Student: The target is the divalent-cation tolerance protein CutA from Methanomicrobiales: MEKNKAGGAPEICVILSTVPPALSAALAKSLLEKNLAACVNITTVRSLYRWKGECCDDEEHLLIIKTRRVLADAVMQALREEHPYEVPEIIVLPVTAGHAPYLGWVHEETNGS

The starting design is a 72-residue minibinder: GLTMSEITYLAARLFTGKFSRPEAREFIRLFEERMEEFLRENGAEALDDTARREAAMRRIAREVFEEIEAER

Predicted complex (target, then binder):
Amino acid sequence: MEKNKAGGAPEICVILSTVPPALSAALAKSLLEKNLAACVNITTVRSLYRWKGECCDDEEHLLIIKTRRVLADAVMQALREEHPYEVPEIIVLPVTAGHAPYLGWVHEETNGS
Amino acid sequence: GLTMSEITYLAARLFTGKFSRPEAREFIRLFEERMEEFLRENGAEALDDTARREAAMRRIAREVFEEIEAER
Repeated sequence: MEKNKAGGAPEICVILSTVPPALSAALAKSLLEKNLAACVNITTVRSLYRWKGECCDDEEHLLIIKTRRVLADAVMQALREEHPYEVPEIIVLPVTAGHAPYLGWVHEETNGS
Repeated sequence: GLTMSEITYLAARLFTGKFSRPEAREFIRLFEERMEEFLRENGAEALDDTARREAAMRRIAREVFEEIEAER
């Protein structure tokens, strides 16, 4: 589908957030039900980080959220409203290029109508 | 009914933004442990009654949150 060949990059973004494994599916479903994301990949990650002077080593889930760039603020707000962490990882990455039919599909699924 | 993961999600939402990463892991572990105990003592049908389910969830979540706070 060549209709979205403008690259989709200004229109589509990926949002990354790490969450406790027990919450990942419910958070992902919440975003989909609100039409804030077209797709959320969930993968297991091993998180190493410092906290109170110690190296922590945890299992978390990484949400890879595909949505329209204009929805990024709404997605970030929804994540903040549901995330247990005081300072959650929520990072927006622009999509600079992609397979046009896929980017078009992401656009269609997040239009709400 | 709701699955345990759905119940845990609702419980965690009572304390949105209140945890460090290690604290959230401990909250989930303790909450699920005690919610499982509640089910063993009261039967799985306790989760079919929305009011009973919500009351148990809120009580257990609050108790676990307070214990985590006390350890800070």

Where do they meet?

Tutor: The target offers a nonpolar patch at P20, A22, L23, A26 and L27, acidic E81 and E82, a loop from H83 to E86, and strands bearing Y49, W51, D58 and E60. The binder faces these with its first two helices and their connecting loop. Every structure and outcome here is computed, with no affinity measurements behind it.

Student: Binder Y9 lies against target A26 and L27 and hydrogen-bonds to E82, binder F19 holds target P84 and E86, and binder P22 meets target Y49 and W51. Is Y9→P, F19→K and P22→R an upgrade?

Tutor: No, a large predicted downgrade, with no reliable placement on the target. Proline may disrupt the first helix, though any of the three could be responsible.

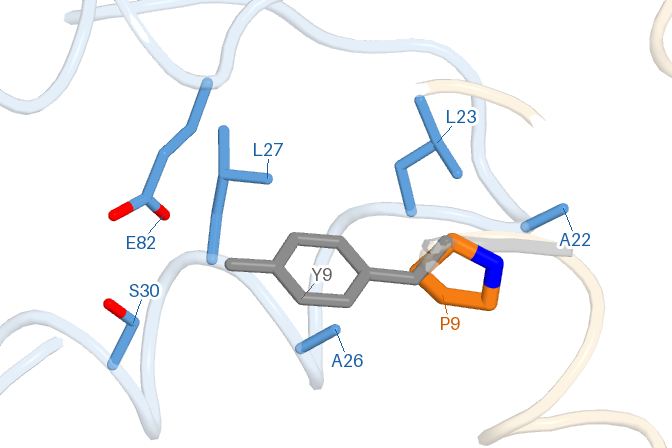
Y9→P near target A26, L27 and E82, with the old side chain gray, the new one orange and target residues blue. These views use one predicted model apiece and draw its polar contacts as dashes; some don't hold up in repeat predictions, and the text doesn't count them.

Student: At those same loop and strand contacts, what do F19→V and P22→Y do to affinity?

Tutor: They lower predicted affinity sharply, leaving the pose uncertain. Valine may cover target P84 poorly, or tyrosine may crowd target W51.

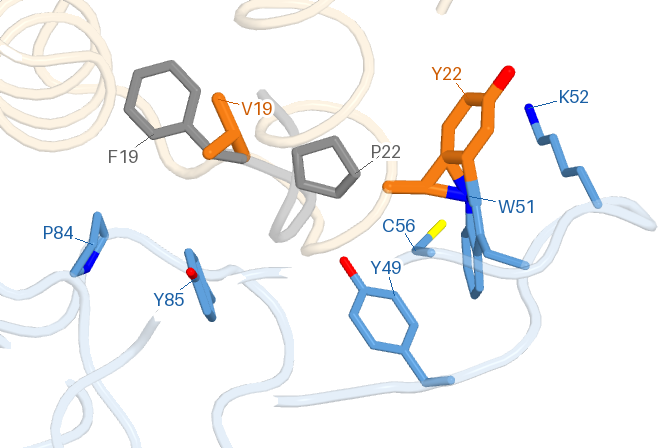
F19→V and P22→Y near target Y49, W51 and P84.

Student: Binder A12 touches target L23, G17 bonds to the backbone of target H83 and P84, and I28 meets target P20, A22 and L23. Do A12→I, G17→K and I28→V cost any binding?

Tutor: Yes, much predicted binding is lost, and no dependable pose emerges. The binder loop may need glycine's conformational freedom, but that change isn't isolated.

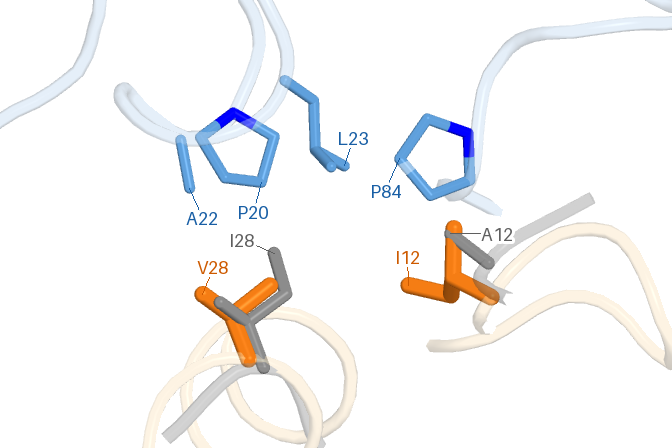
I28→V and A12→I near target P20, A22 and L23.

Student: Binder T16 touches target E81 and E82, hydrogen-bonding to E81's backbone. Binder R21 meets target Y49 and Y85 and pairs with E60. Is T16→A with R21→P an upgrade?

Tutor: Yes, a predicted upgrade, making this the incumbent, the best design so far and the base for further mutations. A16 retains target E82, and P21 both tyrosines. Proline may steady the second helix's start, offsetting the lost polar bonds.

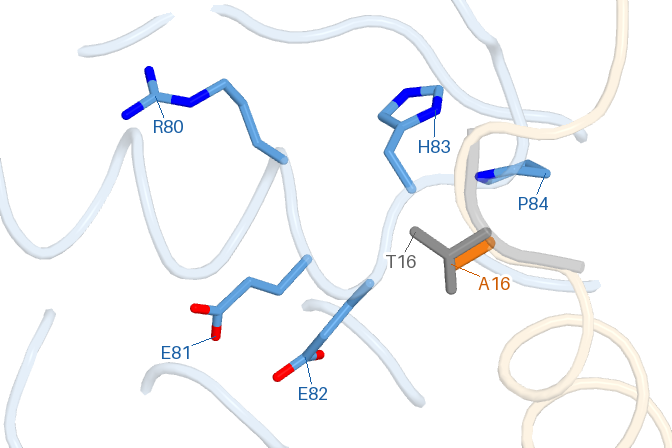
T16→A near target E81 and E82.

Student: Binder K18 and F19 bond to the target loop's backbone, A24 meets target P84 and Y85, and R25 pairs with target D58. What do K18→R, F19→D, A24→S and R25→F do to affinity?

Tutor: Modelled affinity drops steeply, with no trustworthy pose. Removing a salt bridge and making nonpolar contacts polar could both contribute.

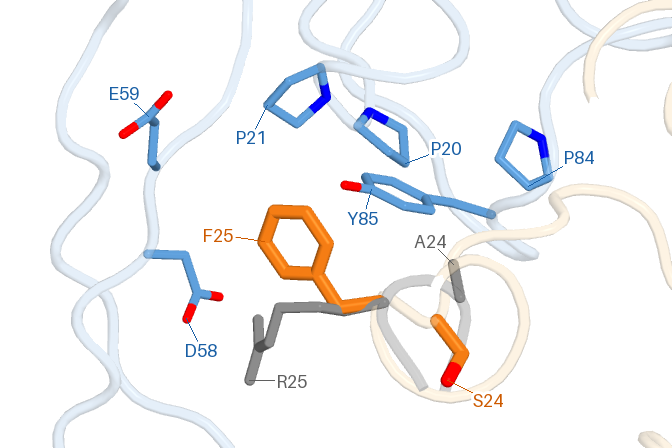
R25→F and A24→S, laid onto the earlier pose, near target D58, P84 and Y85.

Student: Binder L2 has no steady contact, S5 grazes target A22, and Y9 and R13 both engage target E82. Do L2→I, S5→N, Y9→F and R13→K cost anything?

Tutor: No, this mutant gains predicted binding and becomes the incumbent. F9 loses the hydrogen bond but rests against target A26, L27 and E82, while K13 adds a salt bridge to E82. N5 grazes target A22 and A26, and I2 stays uninvolved. Nonpolar packing beside a charge pair may suit this patch, though the credit is shared.

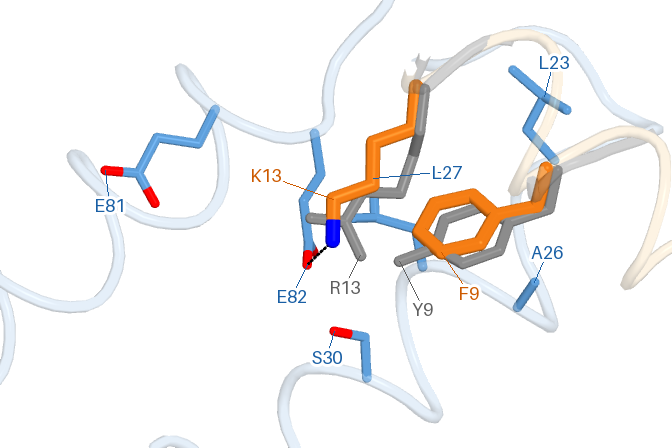
Y9→F and R13→K near target A26, L27 and E82.

Student: Binder K13 has that salt bridge, and F19 covers target P84. Is K13→N with F19→L an upgrade?

Tutor: No, a steep predicted downgrade. N13 touches target E82 without a salt bridge, while L19 keeps the packing and backbone bonds. The lost charge is a plausible cause, though leucine may also fit less well.

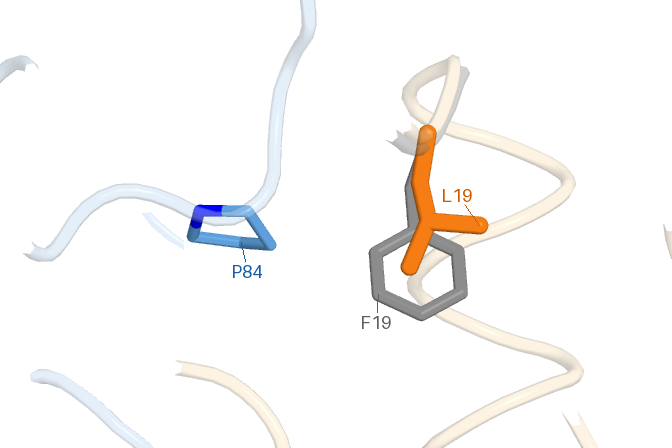
F19→L beside target P84.

Student: Binder E6 and E32 graze target K29 and A22, while F19 and R25 engage target P84 and D58. What do E6→I, F19→M, R25→Y and E32→L do to affinity?

Tutor: They greatly lower computed affinity, and the placement is unresolved. Neutral tyrosine cannot replace the salt bridge, which may be part of it.

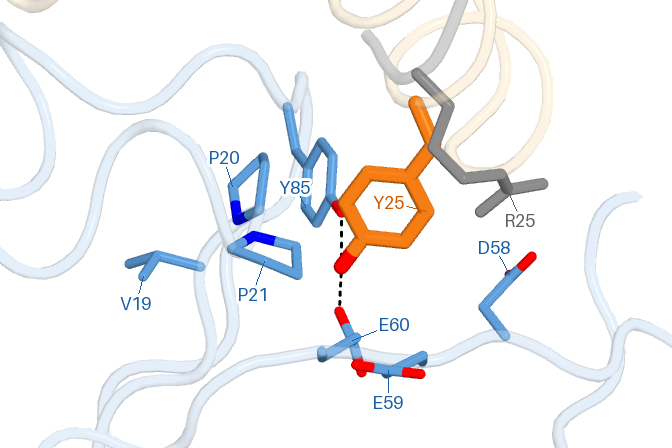
R25→Y near target D58 and Y85.

Student: Binder K13 and R25 pair with target E82 and D58, F15 skims target P84, and S20 meets target W51. Do K13→A, F15→Y, S20→V and R25→H cost binding?

Tutor: Yes, the predicted loss is heavy, with no convincing pose. Giving up both positive charges probably suits this acidic surface poorly.

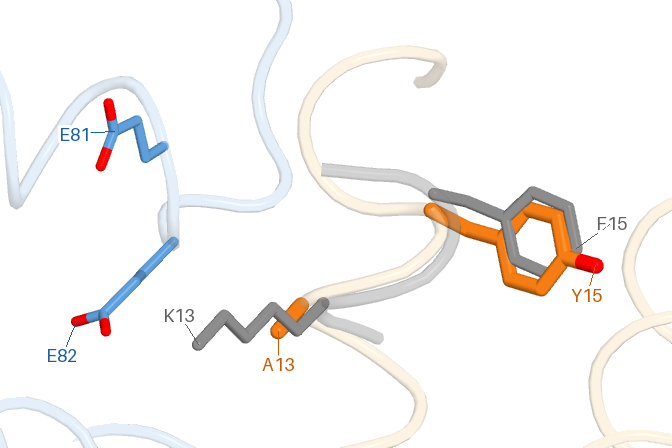
K13→A and F15→Y, laid onto the earlier pose, near target E81 and E82.

Student: Binder A16 rests on target E82, and P22 on target W51. Is A16→R with P22→A an upgrade?

Tutor: No, a major predicted downgrade, without a settled pose. Arginine may be too bulky despite the nearby acids, or target W51 may need proline's ring against it.

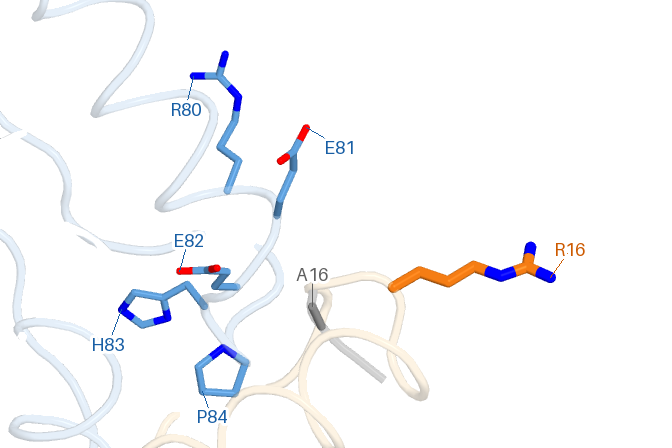
A16→R, laid onto the earlier pose, near target E81 and E82.

Student: Binder E6 grazes target K29, K18 bonds to target P84's backbone, and L10 and A51 lack steady contacts. What do E6→D, L10→R, K18→S and A51→P do to affinity?

Tutor: Nothing meaningful; predicted affinity holds steady and the incumbent stays. D6 grazes target A26, R10 and P51 remain uninvolved, and binder R25 loses its packing against target D58. S18 keeps the backbone bond, which presumably doesn't need lysine.

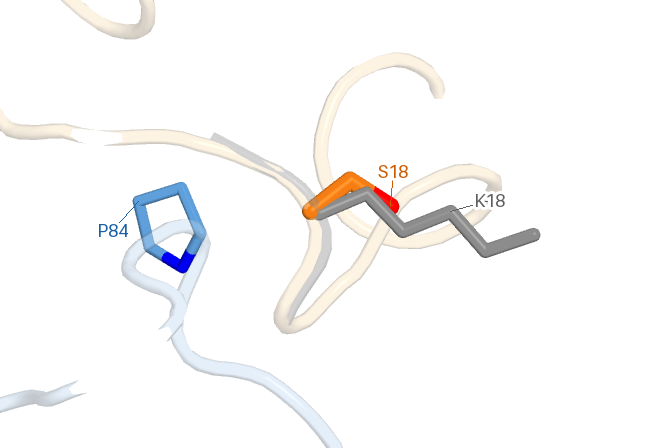
K18→S beside target P84.

Student: Binder F9 covers target A26, L27 and E82, R25 pairs with target D58, and F15 and E32 skim target P84 and A22. Do F9→M, F15→Q, R25→V and E32→T cost anything?

Tutor: Yes, a great deal of predicted binding, and the pose is uncertain. Losing an aromatic contact and a salt bridge together may explain it.

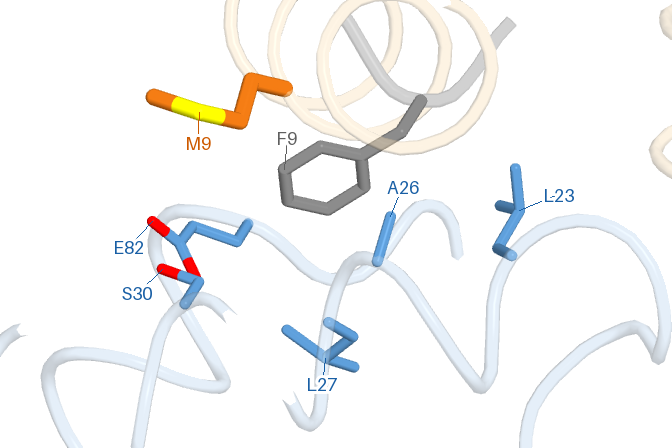
F9→M, laid onto the earlier pose, near target A26, L27 and E82.

Student: Binder T8 brushes target L23, and I28 sits against target P20 and L23. Is T8→M with I28→W an upgrade?

Tutor: No, a large downgrade in the model, with no reliable placement. Both side chains grow, perhaps overfilling the space around target L23.

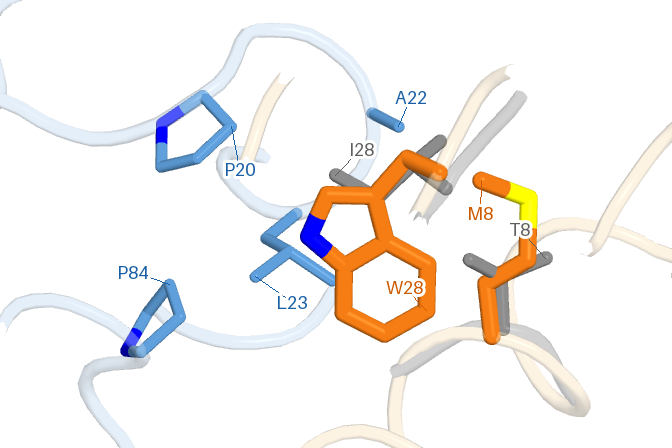
I28→W and T8→M near target P20 and L23.

Student: Binder T8 and E32 brush target L23 and A22, while K18 and R25 bond to target P84 and D58. What do T8→I, K18→V, R25→K and E32→F do to affinity?

Tutor: They lower expected affinity greatly. Yet I8 still brushes target L23, V18 keeps the backbone bond and K25 the salt bridge. Only the packing on target D58 and position 32's faint contact disappear, so the contacts explain little.

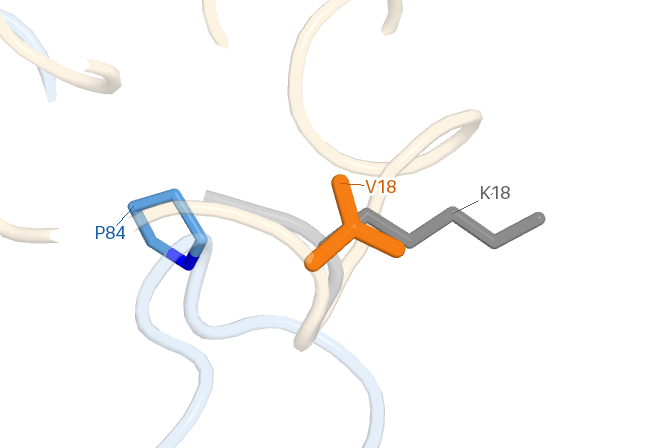
K18→V beside target P84.

Student: With binder F9 on target A26, L27 and E82, and K18 bonded to target P84, do F9→L and K18→Y cost binding?

Tutor: Yes, predicted binding falls sharply. Y18 keeps the backbone bond, and L9 adds target L23 while binder A12 loses it. The first helix may sit differently, though the contacts give no clear cause.

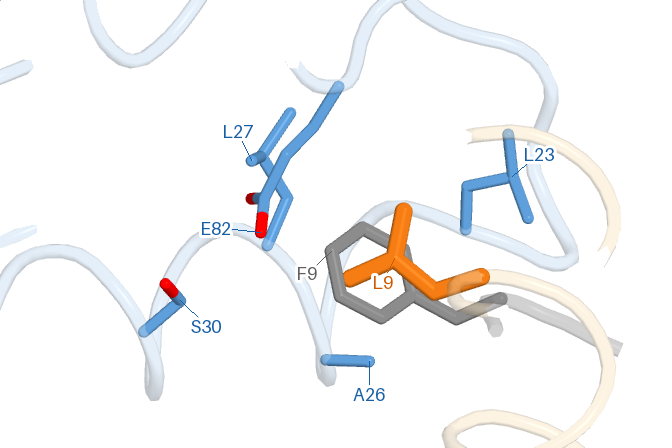
F9→L near target L23, A26 and L27.

Student: Binder F9 and I28 share the target's nonpolar patch. Is F9→Y with I28→W an upgrade?

Tutor: No, a severe predicted downgrade, lacking a dependable pose. Earlier designs accommodate Y9, and both mutants with W28 fare badly, so tryptophan's bulk is the likelier cause.

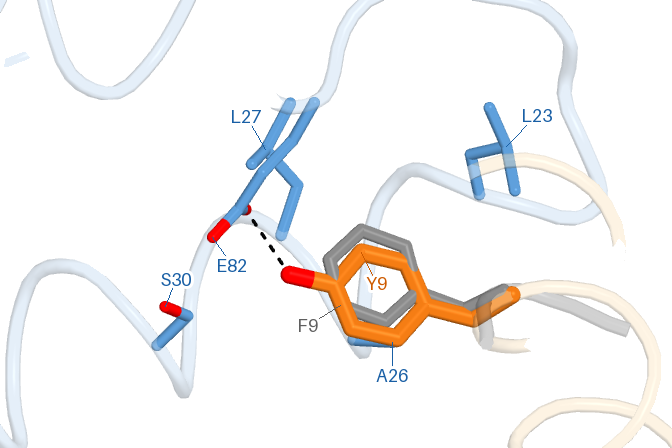
F9→Y near target A26, L27 and E82.

Student: Binder K13 pairs with target E82, and F19 lies on target P84. What do K13→H and F19→L do to affinity?

Tutor: Predicted affinity is far lower, and the pose is unresolved. Mostly neutral histidine probably replaces lysine poorly, but leucine's share is again unknown.

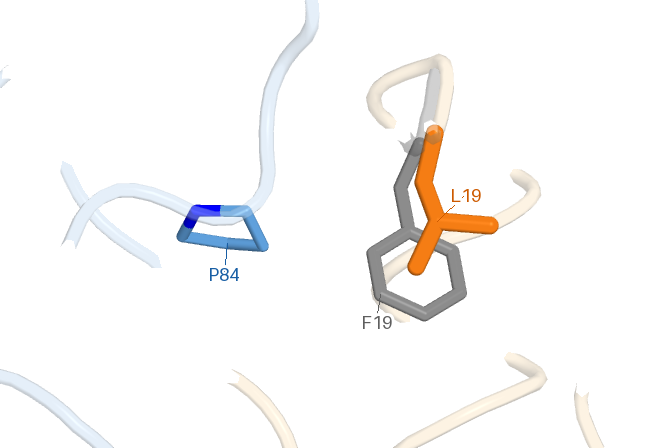
F19→L next to target P84.

Student: Binder F9 meets the target's nonpolar patch, F19 its P84, P22 its W51, and E32, faintly, its A22. Do F9→W, F19→L, P22→D and E32→Q cost anything?

Tutor: Yes, much computed binding is lost. W9 adds target L23 and S30, and L19 and Q32 preserve the old contacts. But D22 leaves target W51 and puts negative charge near target D58, suggesting repulsion.

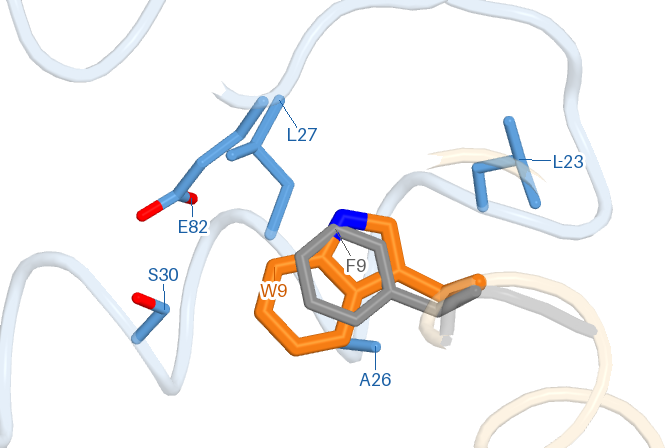
F9→W near target L23, L27 and S30.

Student: Binder E32 grazes target A22, while T50 and M57 in the binder's fourth helix have no steady contact. Is E32→Q, T50→S and M57→I an upgrade?

Tutor: Yes, a predicted upgrade and the new incumbent. Contacts at those positions are unchanged, but binder N5 now settles against target A22. The effect may be indirect, and the contacts don't reveal which mutation matters.

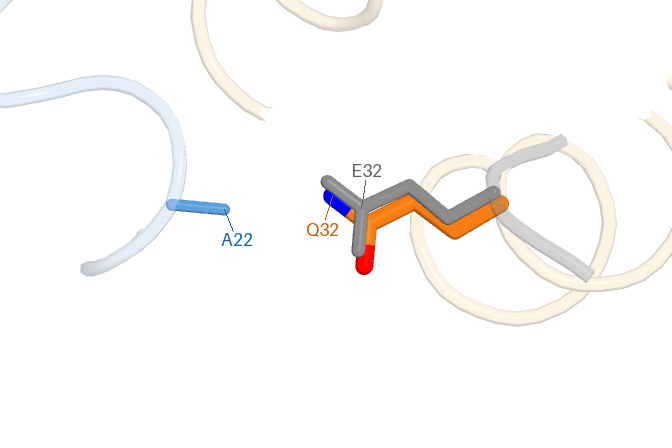
E32→Q beside target A22.

Student: Which design is best overall?

Tutor: This incumbent, predicted to bind far better than the start. It carries L2→I, S5→N, Y9→F, R13→K, T16→A, R21→P, E32→Q, T50→S and M57→I: GITMNEITFLAAKLFAGKFSPPEAREFIRLFQERMEEFLRENGAEALDDSARREAAIRRIAREVFEEIEAER

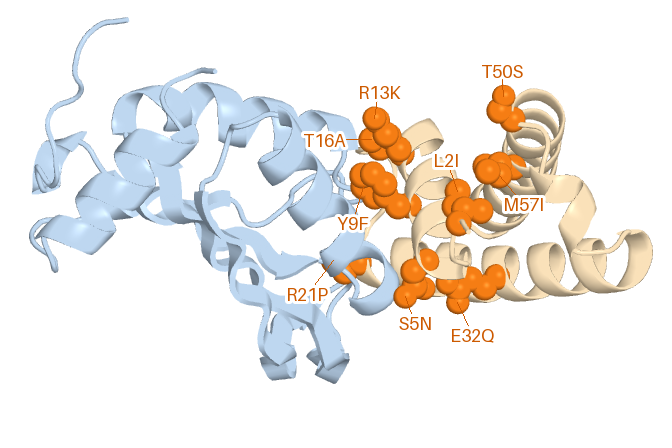
The final complex, with the target pale blue, the binder pale orange and side chains that differ from the start as orange spheres.

Student: What does this target want from a binder?

Tutor: The predictions favor a binder loop at G17, K18 and F19 that bonds backbone to backbone around target P84, with phenylalanine covering that proline. Around it, they favor nonpolar binder residues of fitting size: F9, A12 and I28 on the target's L23 patch, P21 and P22 against its aromatic rings, and small alanines at 16 and 24. Positive K13 and R25 on the binder complement target E82 and D58.

They argue against removing those charges, replacing binder F19, adding bulk at 28 or putting an acid at 22. Since the mutations all come in groups, each preference at a single position remains an inference.